Side-chain choices in a minibinder against a LysM domain-containing protein

The target is a LysM domain-containing protein from Lactobacillaceae, or possibly one domain of it: MFPDQIDTSKNYSKNGNVYYPVQNGDELWAIATANNTTTRKLAIINRIYPQSNLTPGKDILISKATK

The starting binder has 84 residues: SMSPRQRLYAILQEFYRQKEIQAENVIEALEMLLVNAGASGEKKLYKLVSKNIKKVKKEEKAGSPDMVKKIKKLLKEAEKKLLA

This is the structural model for those sequences.
């Protein structure tokens, strides 16, 4: 079956960081695209590989607090 | 688990709905599809995807102001070849 499109309304902030809760079938490139960032930027800040399998229910860090 | 054709469709849906896309994200999506095509023995799809990865990289390197439009056109051409 086809995965649902990335719904960025699920993003939430905590301590200045923005997170996205992974849904079933999500891939990092799709999360990056929907959040107007790059796969490699997300991979670096989450300490994973660009093609890493994502675990549904775990959060992906979208952006870090600048301070 | 998606078939290679299902994965191509998901890639197209995601990129078509976005006003702005980045070549790096397209390349990464296509590289994942390339792995799936290779593992599935989809030789025609594998060659098509490999060719399109090279074209997207070339557009990114060139820094074309029409890069997004050109990349979306490349993906549409790939879809047509698979449906034919």
């Amino acid at each position: 079956m086809f995965p649902d499109q990335i719904d960025t309304s699920k993003n939430y902030s905590k301590n200045g960081n923005v997170y996205y809760p992974v849904q079933n079938g999500d891939e990092l490139w799709a999360i990056a695209t929907a959040n107007n960032t790059t796969t490699r930027k997300l991979a670096i800040i989450n300490r994973i590989y660009p093609q890493s399998n994502l675990t549904p229910g775990k959060d992906i860090l979208i952006s870090k607090a600048t301070k | 688990s998606m078939s290679p054709r299902q994965r191509l469709y998901a890639i197209l849906q995601e990129f078509y709905r976005q006003k702005e896309i980045q070549a790096e994200n397209v390349i990464e999506a296509l590289e994942m599809l390339l792995v799936n095509a290779g593992a599935s023995g989809e030789k025609k799809l594998y060659k098509l995807v490999s060719k399109n990865i090279k074209k997207v990289k070339k557009e990114e390197k060139a820094g074309s102001p029409d890069m997004v439009k050109k990349i979306k056109k490349l993906l549409k051409e790939a879809e047509k070849k698979l449906l034919a």

The site includes the target's helical residues Trp29, Thr33, Thr39 and Arg40, along with loop residues such as Phe2, Ile6, Glu27 and Pro50. The binder faces them with its first two helices and nearby loops.

All structures and shifts in binding here are computed predictions, not measurements. Each design is compared with its parent, the best design so far, and every change is in the binder.

What happens on changing alanine 29 to isoleucine, in the second helix?

Prediction: Binding is expected to be far weaker. The binder's Ala29 rests against target Trp29, and with isoleucine no reliable bound arrangement emerges. The likely reason is too little room for a larger, branched side chain.

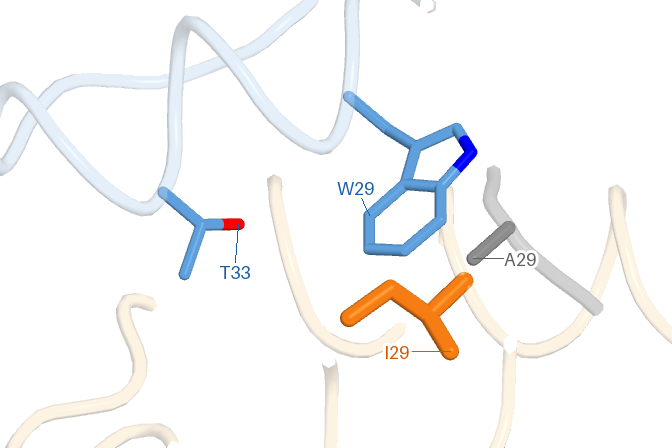
Alanine 29 (gray) to isoleucine (orange), overlaid on the parent's pose, with target Trp29 and Thr33 in blue. In every panel, a dashed line is a polar contact in that particular model; the text counts only contacts that most of the models share.

How does the design fare with tyrosine 9 changed to valine, in the first helix?

Prediction: Modelled binding is about the same, and the parent stays. Tyrosine lies against target Phe2, while valine makes no lasting contact, so this aromatic pairing appears dispensable.

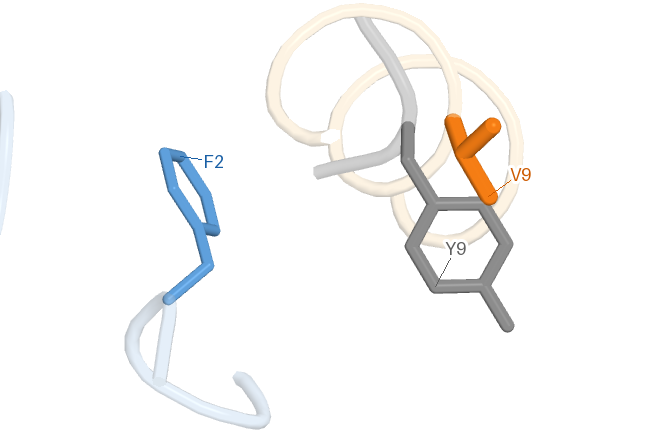
Tyrosine 9 to valine, with target Phe2.

What follows from changing glutamate 24 to aspartate, in the second helix?

Prediction: Computed binding hardly moves, and glutamate remains. Glutamate touches target Arg40 and hydrogen-bonds to its backbone. The shorter aspartate keeps that bond, adds another to the target's Thr39 backbone, touches Thr38 and forms a salt bridge with Arg40. Binder Arg17 meanwhile loses its hydrogen bond to the target's Ile6 backbone, which may offset the gains.

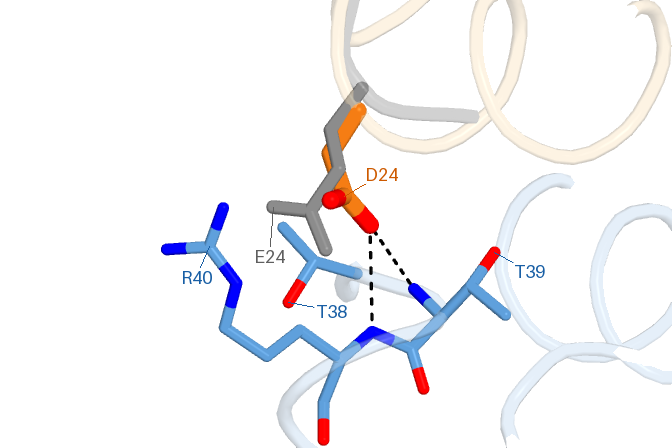
Glutamate 24 to aspartate, with target Thr38, Thr39 and Arg40.

What about glutamate 14 to phenylalanine, in the first helix?

Prediction: Binding is modelled as far stronger, and this design becomes the parent. Glutamate touches only target Trp29, whereas the ring reaches Gln5, Ile6, Trp29, Ala30 and Thr33. Covering this largely nonpolar patch with a hydrophobic group probably outweighs the contacts lost between binder Arg17 and target Gln5 and Ile6, and the lost packing of binder Glu24 on target Arg40.

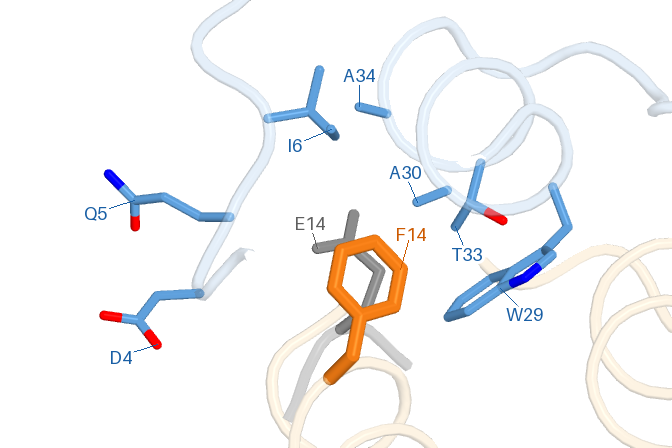
Glutamate 14 to phenylalanine, with target Gln5, Ile6, Trp29, Ala30 and Thr33.

What is the effect of asparagine 36 to arginine, in the second helix?

Prediction: Stronger binding is expected, so arginine is carried forward. Asparagine has no persistent partner, and arginine only grazes target Glu27. So faint a contact explains little, although attraction between opposite charges may contribute.

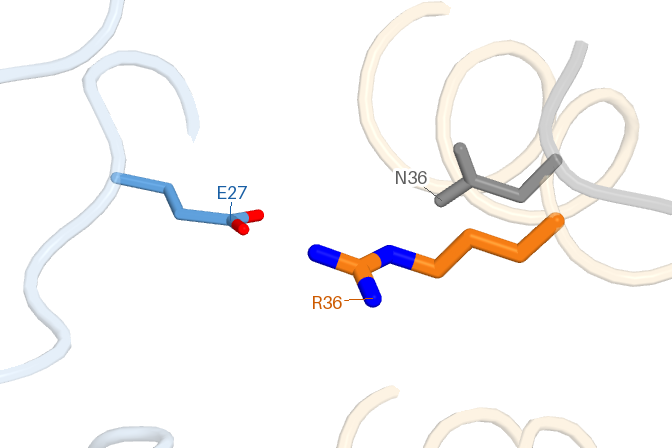
Asparagine 36 to arginine, with target Glu27.

How does phenylalanine 15 to tyrosine, in the first helix, compare?

Prediction: Computed binding is far weaker. Both rings lie against target Trp29 and Thr33, and tyrosine adds a hydrogen bond to Thr33. Other contacts shift both ways, with binder Met2, Arg17 and Gln22 among those losing out. The hydroxyl may crowd a snug site, or cost more to strip of water than its bond repays.

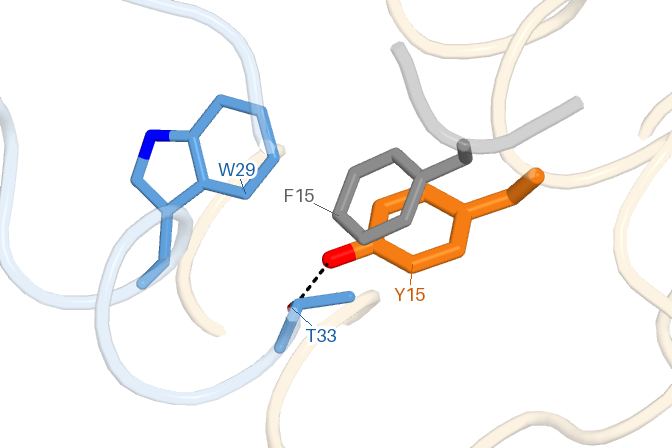
Phenylalanine 15 to tyrosine, with target Trp29 and Thr33.

What does changing phenylalanine 14 to aspartate do?

Prediction: The change leaves modelled binding much weaker. The ring's broad contact shrinks to a brush with target Trp29, and binder Met2, Ala10 and Ile11 leave target Phe2, though some new contacts form elsewhere. Like glutamate before it, aspartate seems a poor match for this nonpolar patch.

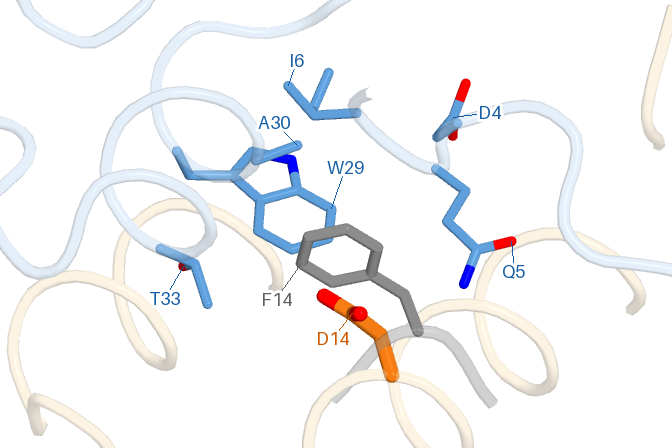
Phenylalanine 14 to aspartate, with target Ile6, Trp29, Ala30 and Thr33.

What if glutamate 20 to asparagine, glutamine 22 to alanine and glutamate 28 to valine come together?

Prediction: Expected binding is stronger, and all three enter the parent. In the binder's loop, position 20 goes from resting on target Asn36 to skimming it and Thr33, while position 22 nearly lets go of target Thr38. In the second helix, valine keeps glutamate's contacts with target Trp29, Thr39 and Pro50. This design alone cannot assign the credit.

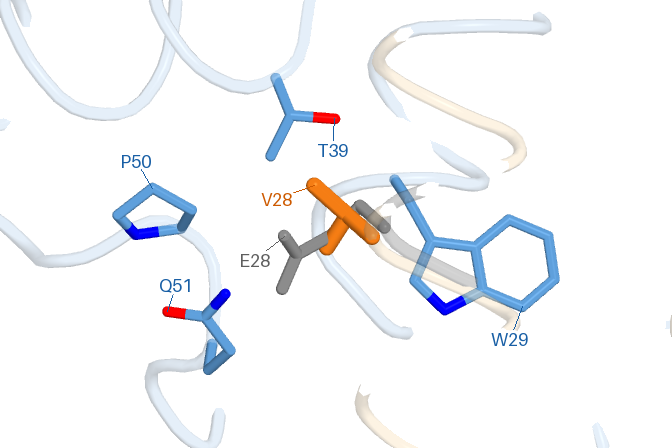
Glutamate 28 to valine, with target Trp29, Thr39, Pro50 and Gln51.

What happens on returning valine 28 to glutamate by itself?

Prediction: Binding is computed to be weaker, so valine stays. Both residues touch target Trp29, Thr39 and Pro50, which suggests that the difference is chemical: a hydrocarbon suits the tryptophan and proline rings better than a charge does. Valine thus probably supplies at least part of the preceding gain.

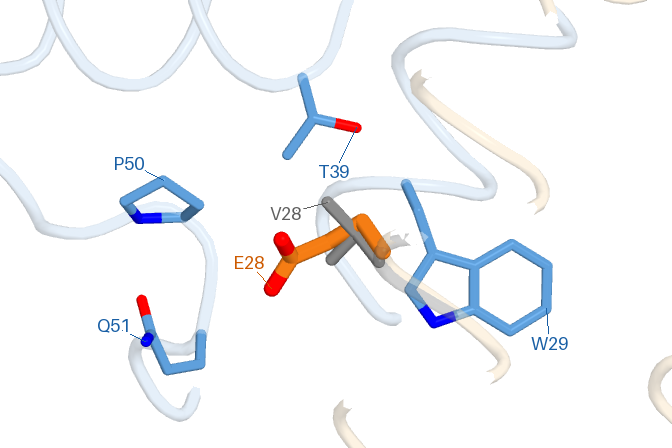
Valine 28 to glutamate, with target Trp29, Thr39, Pro50 and Gln51.

How does arginine 36 to lysine fare?

Prediction: Modelled binding holds roughly level, and arginine is kept. In this parent, arginine forms a salt bridge with target Glu27, while lysine finds no regular partner. Since lysine matches arginine and asparagine trails it, positive charge may matter more than the bridge itself.

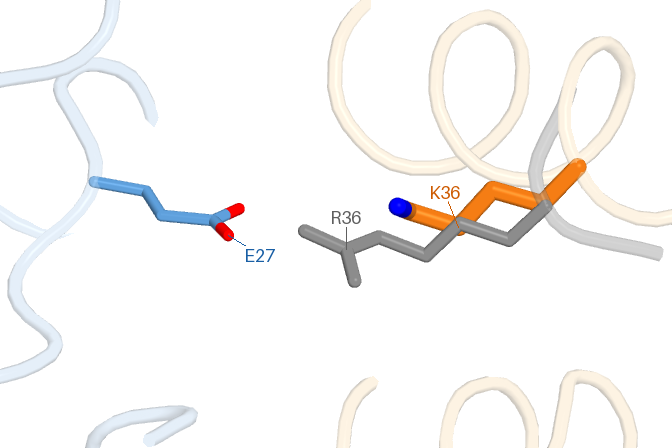
Arginine 36 to lysine, with target Glu27.

What comes of methionine 32 to histidine, in the second helix?

Prediction: This design has weaker computed binding. Methionine leans on target Gln51. Histidine instead hydrogen-bonds to target Glu27, and binder Val28 loses touch with target Pro50. The new polar bond apparently fails to replace the packing that a flexible, nonpolar chain allows.

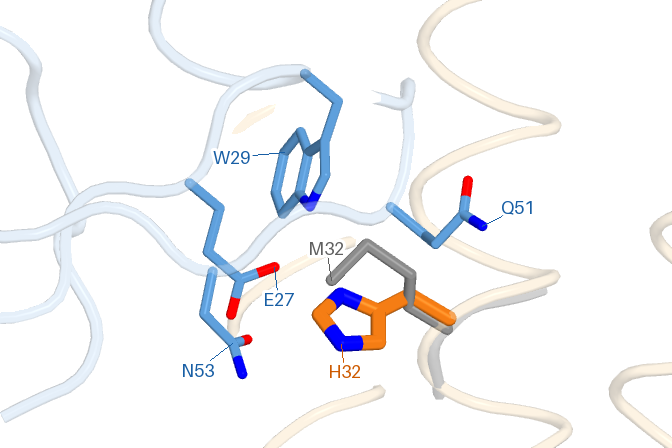
Methionine 32 to histidine, with target Glu27, Trp29, Gln51 and Asn53.

What about glutamine 18 to leucine, in the loop after the first helix?

Prediction: Weaker binding is expected. Glutamine sits against target Thr33, which leucine scarcely reaches, and binder Phe14 loses contact with target Ile6. The branched side chain may fit less well and disturb the neighbouring ring.

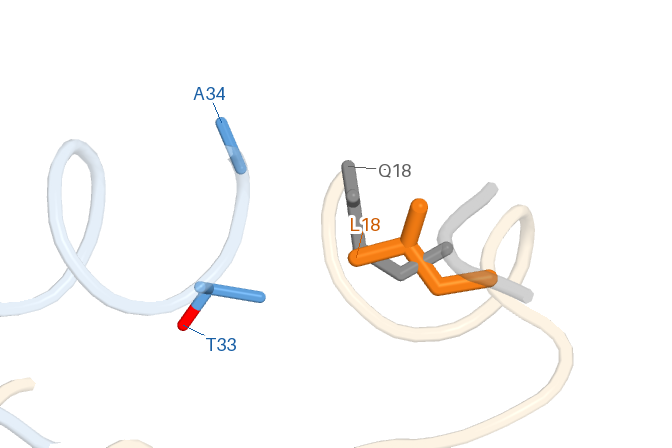
Glutamine 18 to leucine, with target Thr33 and Ala34.

What results from combining phenylalanine 14 to leucine, alanine 22 to leucine and asparagine 25 to glutamine?

Prediction: Modelled binding is far weaker. In the parent, Phe14 covers the patch around target Trp29, and Ala22 grazes target Thr38. Binder Asn25, in the second helix, hydrogen-bonds to target Thr33 and Thr39 and to the backbone of Thr37 and Thr39. The altered binder cannot be placed reliably, and no single change can be blamed.

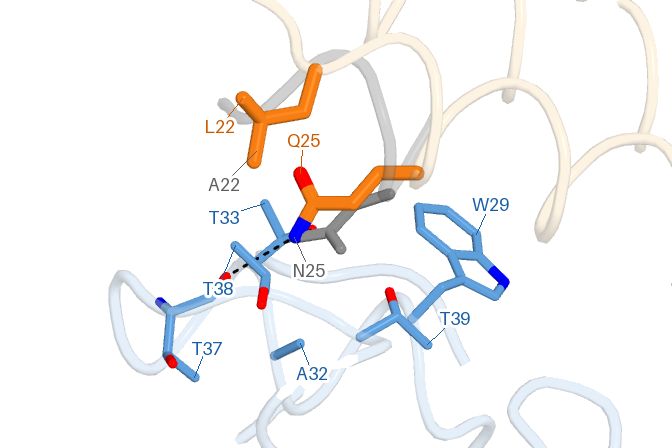
Asparagine 25 to glutamine and alanine 22 to leucine, with target Thr33, Thr37, Thr38 and Thr39.

What does methionine 2 to glutamine do, in the binder's opening loop?

Prediction: Computed binding is essentially unchanged, and methionine stays. Either side chain lies against target Phe2, so this position seems tolerant of polarity.

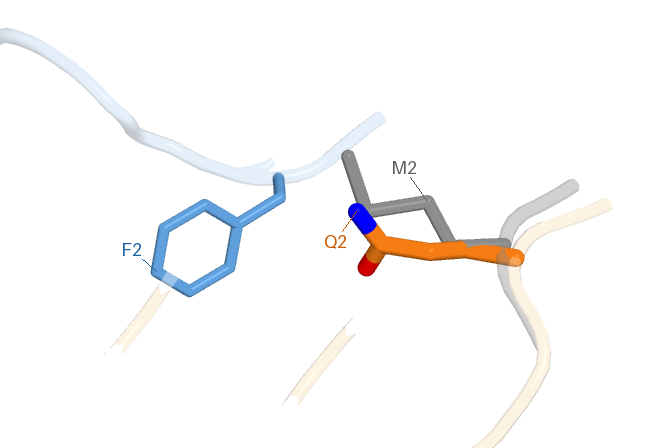
Methionine 2 to glutamine, with target Phe2.

How does asparagine 25 to leucine compare?

Prediction: Binding is expected to be much weaker. Leucine is close to asparagine in size but cannot make its side-chain hydrogen bonds to target Thr33, Thr37 and Thr39, and no dependable complex is found. That network probably helps fix the binder's position.

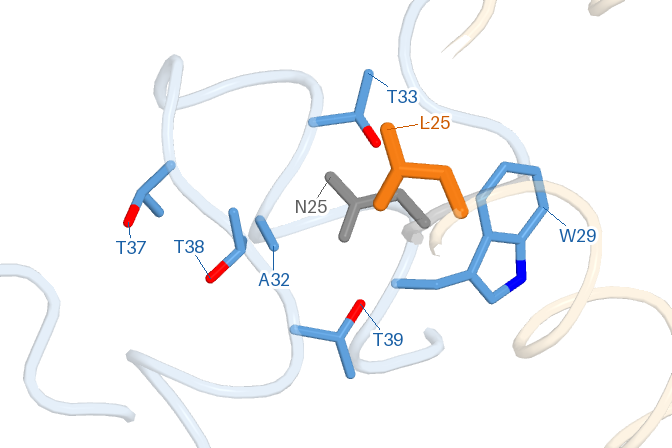
Asparagine 25 to leucine, with target Thr33, Thr37, Thr38 and Thr39.

What is the effect of alanine 10 to leucine, in the first helix?

Prediction: There is little difference in modelled binding, and alanine remains. Both residues touch target Phe2, so the extra bulk appears to be accommodated without benefit.

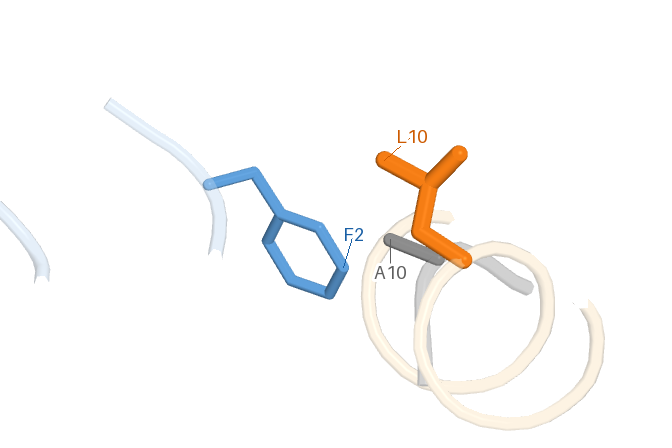
Alanine 10 to leucine, with target Phe2.

The best design overall carries glutamate 14 to phenylalanine, glutamate 20 to asparagine, glutamine 22 to alanine, glutamate 28 to valine and asparagine 36 to arginine. Its predicted binding is far stronger than the starting binder's, and its interface is modelled with confidence.

Its sequence is: SMSPRQRLYAILQFFYRQKNIAAENVIVALEMLLVRAGASGEKKLYKLVSKNIKKVKKEEKAGSPDMVKKIKKLLKEAEKKLLA

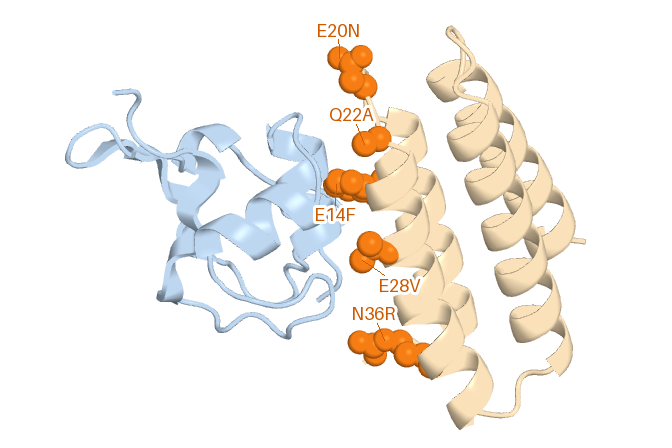
The final complex, with the target pale blue, the binder pale orange and side chains that differ from the start as orange spheres.

The predictions favor a binder that surrounds target Trp29 with closely fitted nonpolar side chains: phenylalanine at 14 and 15, valine at 28 and a small alanine at 29. Beside these, they favor Asn25 for hydrogen bonds to the target's threonines, Gln18 and Met32 for packing, and a positive charge at 36 near target Glu27. Binder Arg7 and Ile11 also contact the target, but their roles are untested. Binder positions 2, 9, 10 and 24 each tolerate the one alternative tried.

In the binder, the predictions disfavor acidic residues at 14 or 28, tyrosine at 15, leucine at 18 or 25, the bulk of isoleucine at 29, and histidine at 32. They appear to reward shape and polarity matched to each patch more than added hydrogen bonds or hydrophobic bulk alone.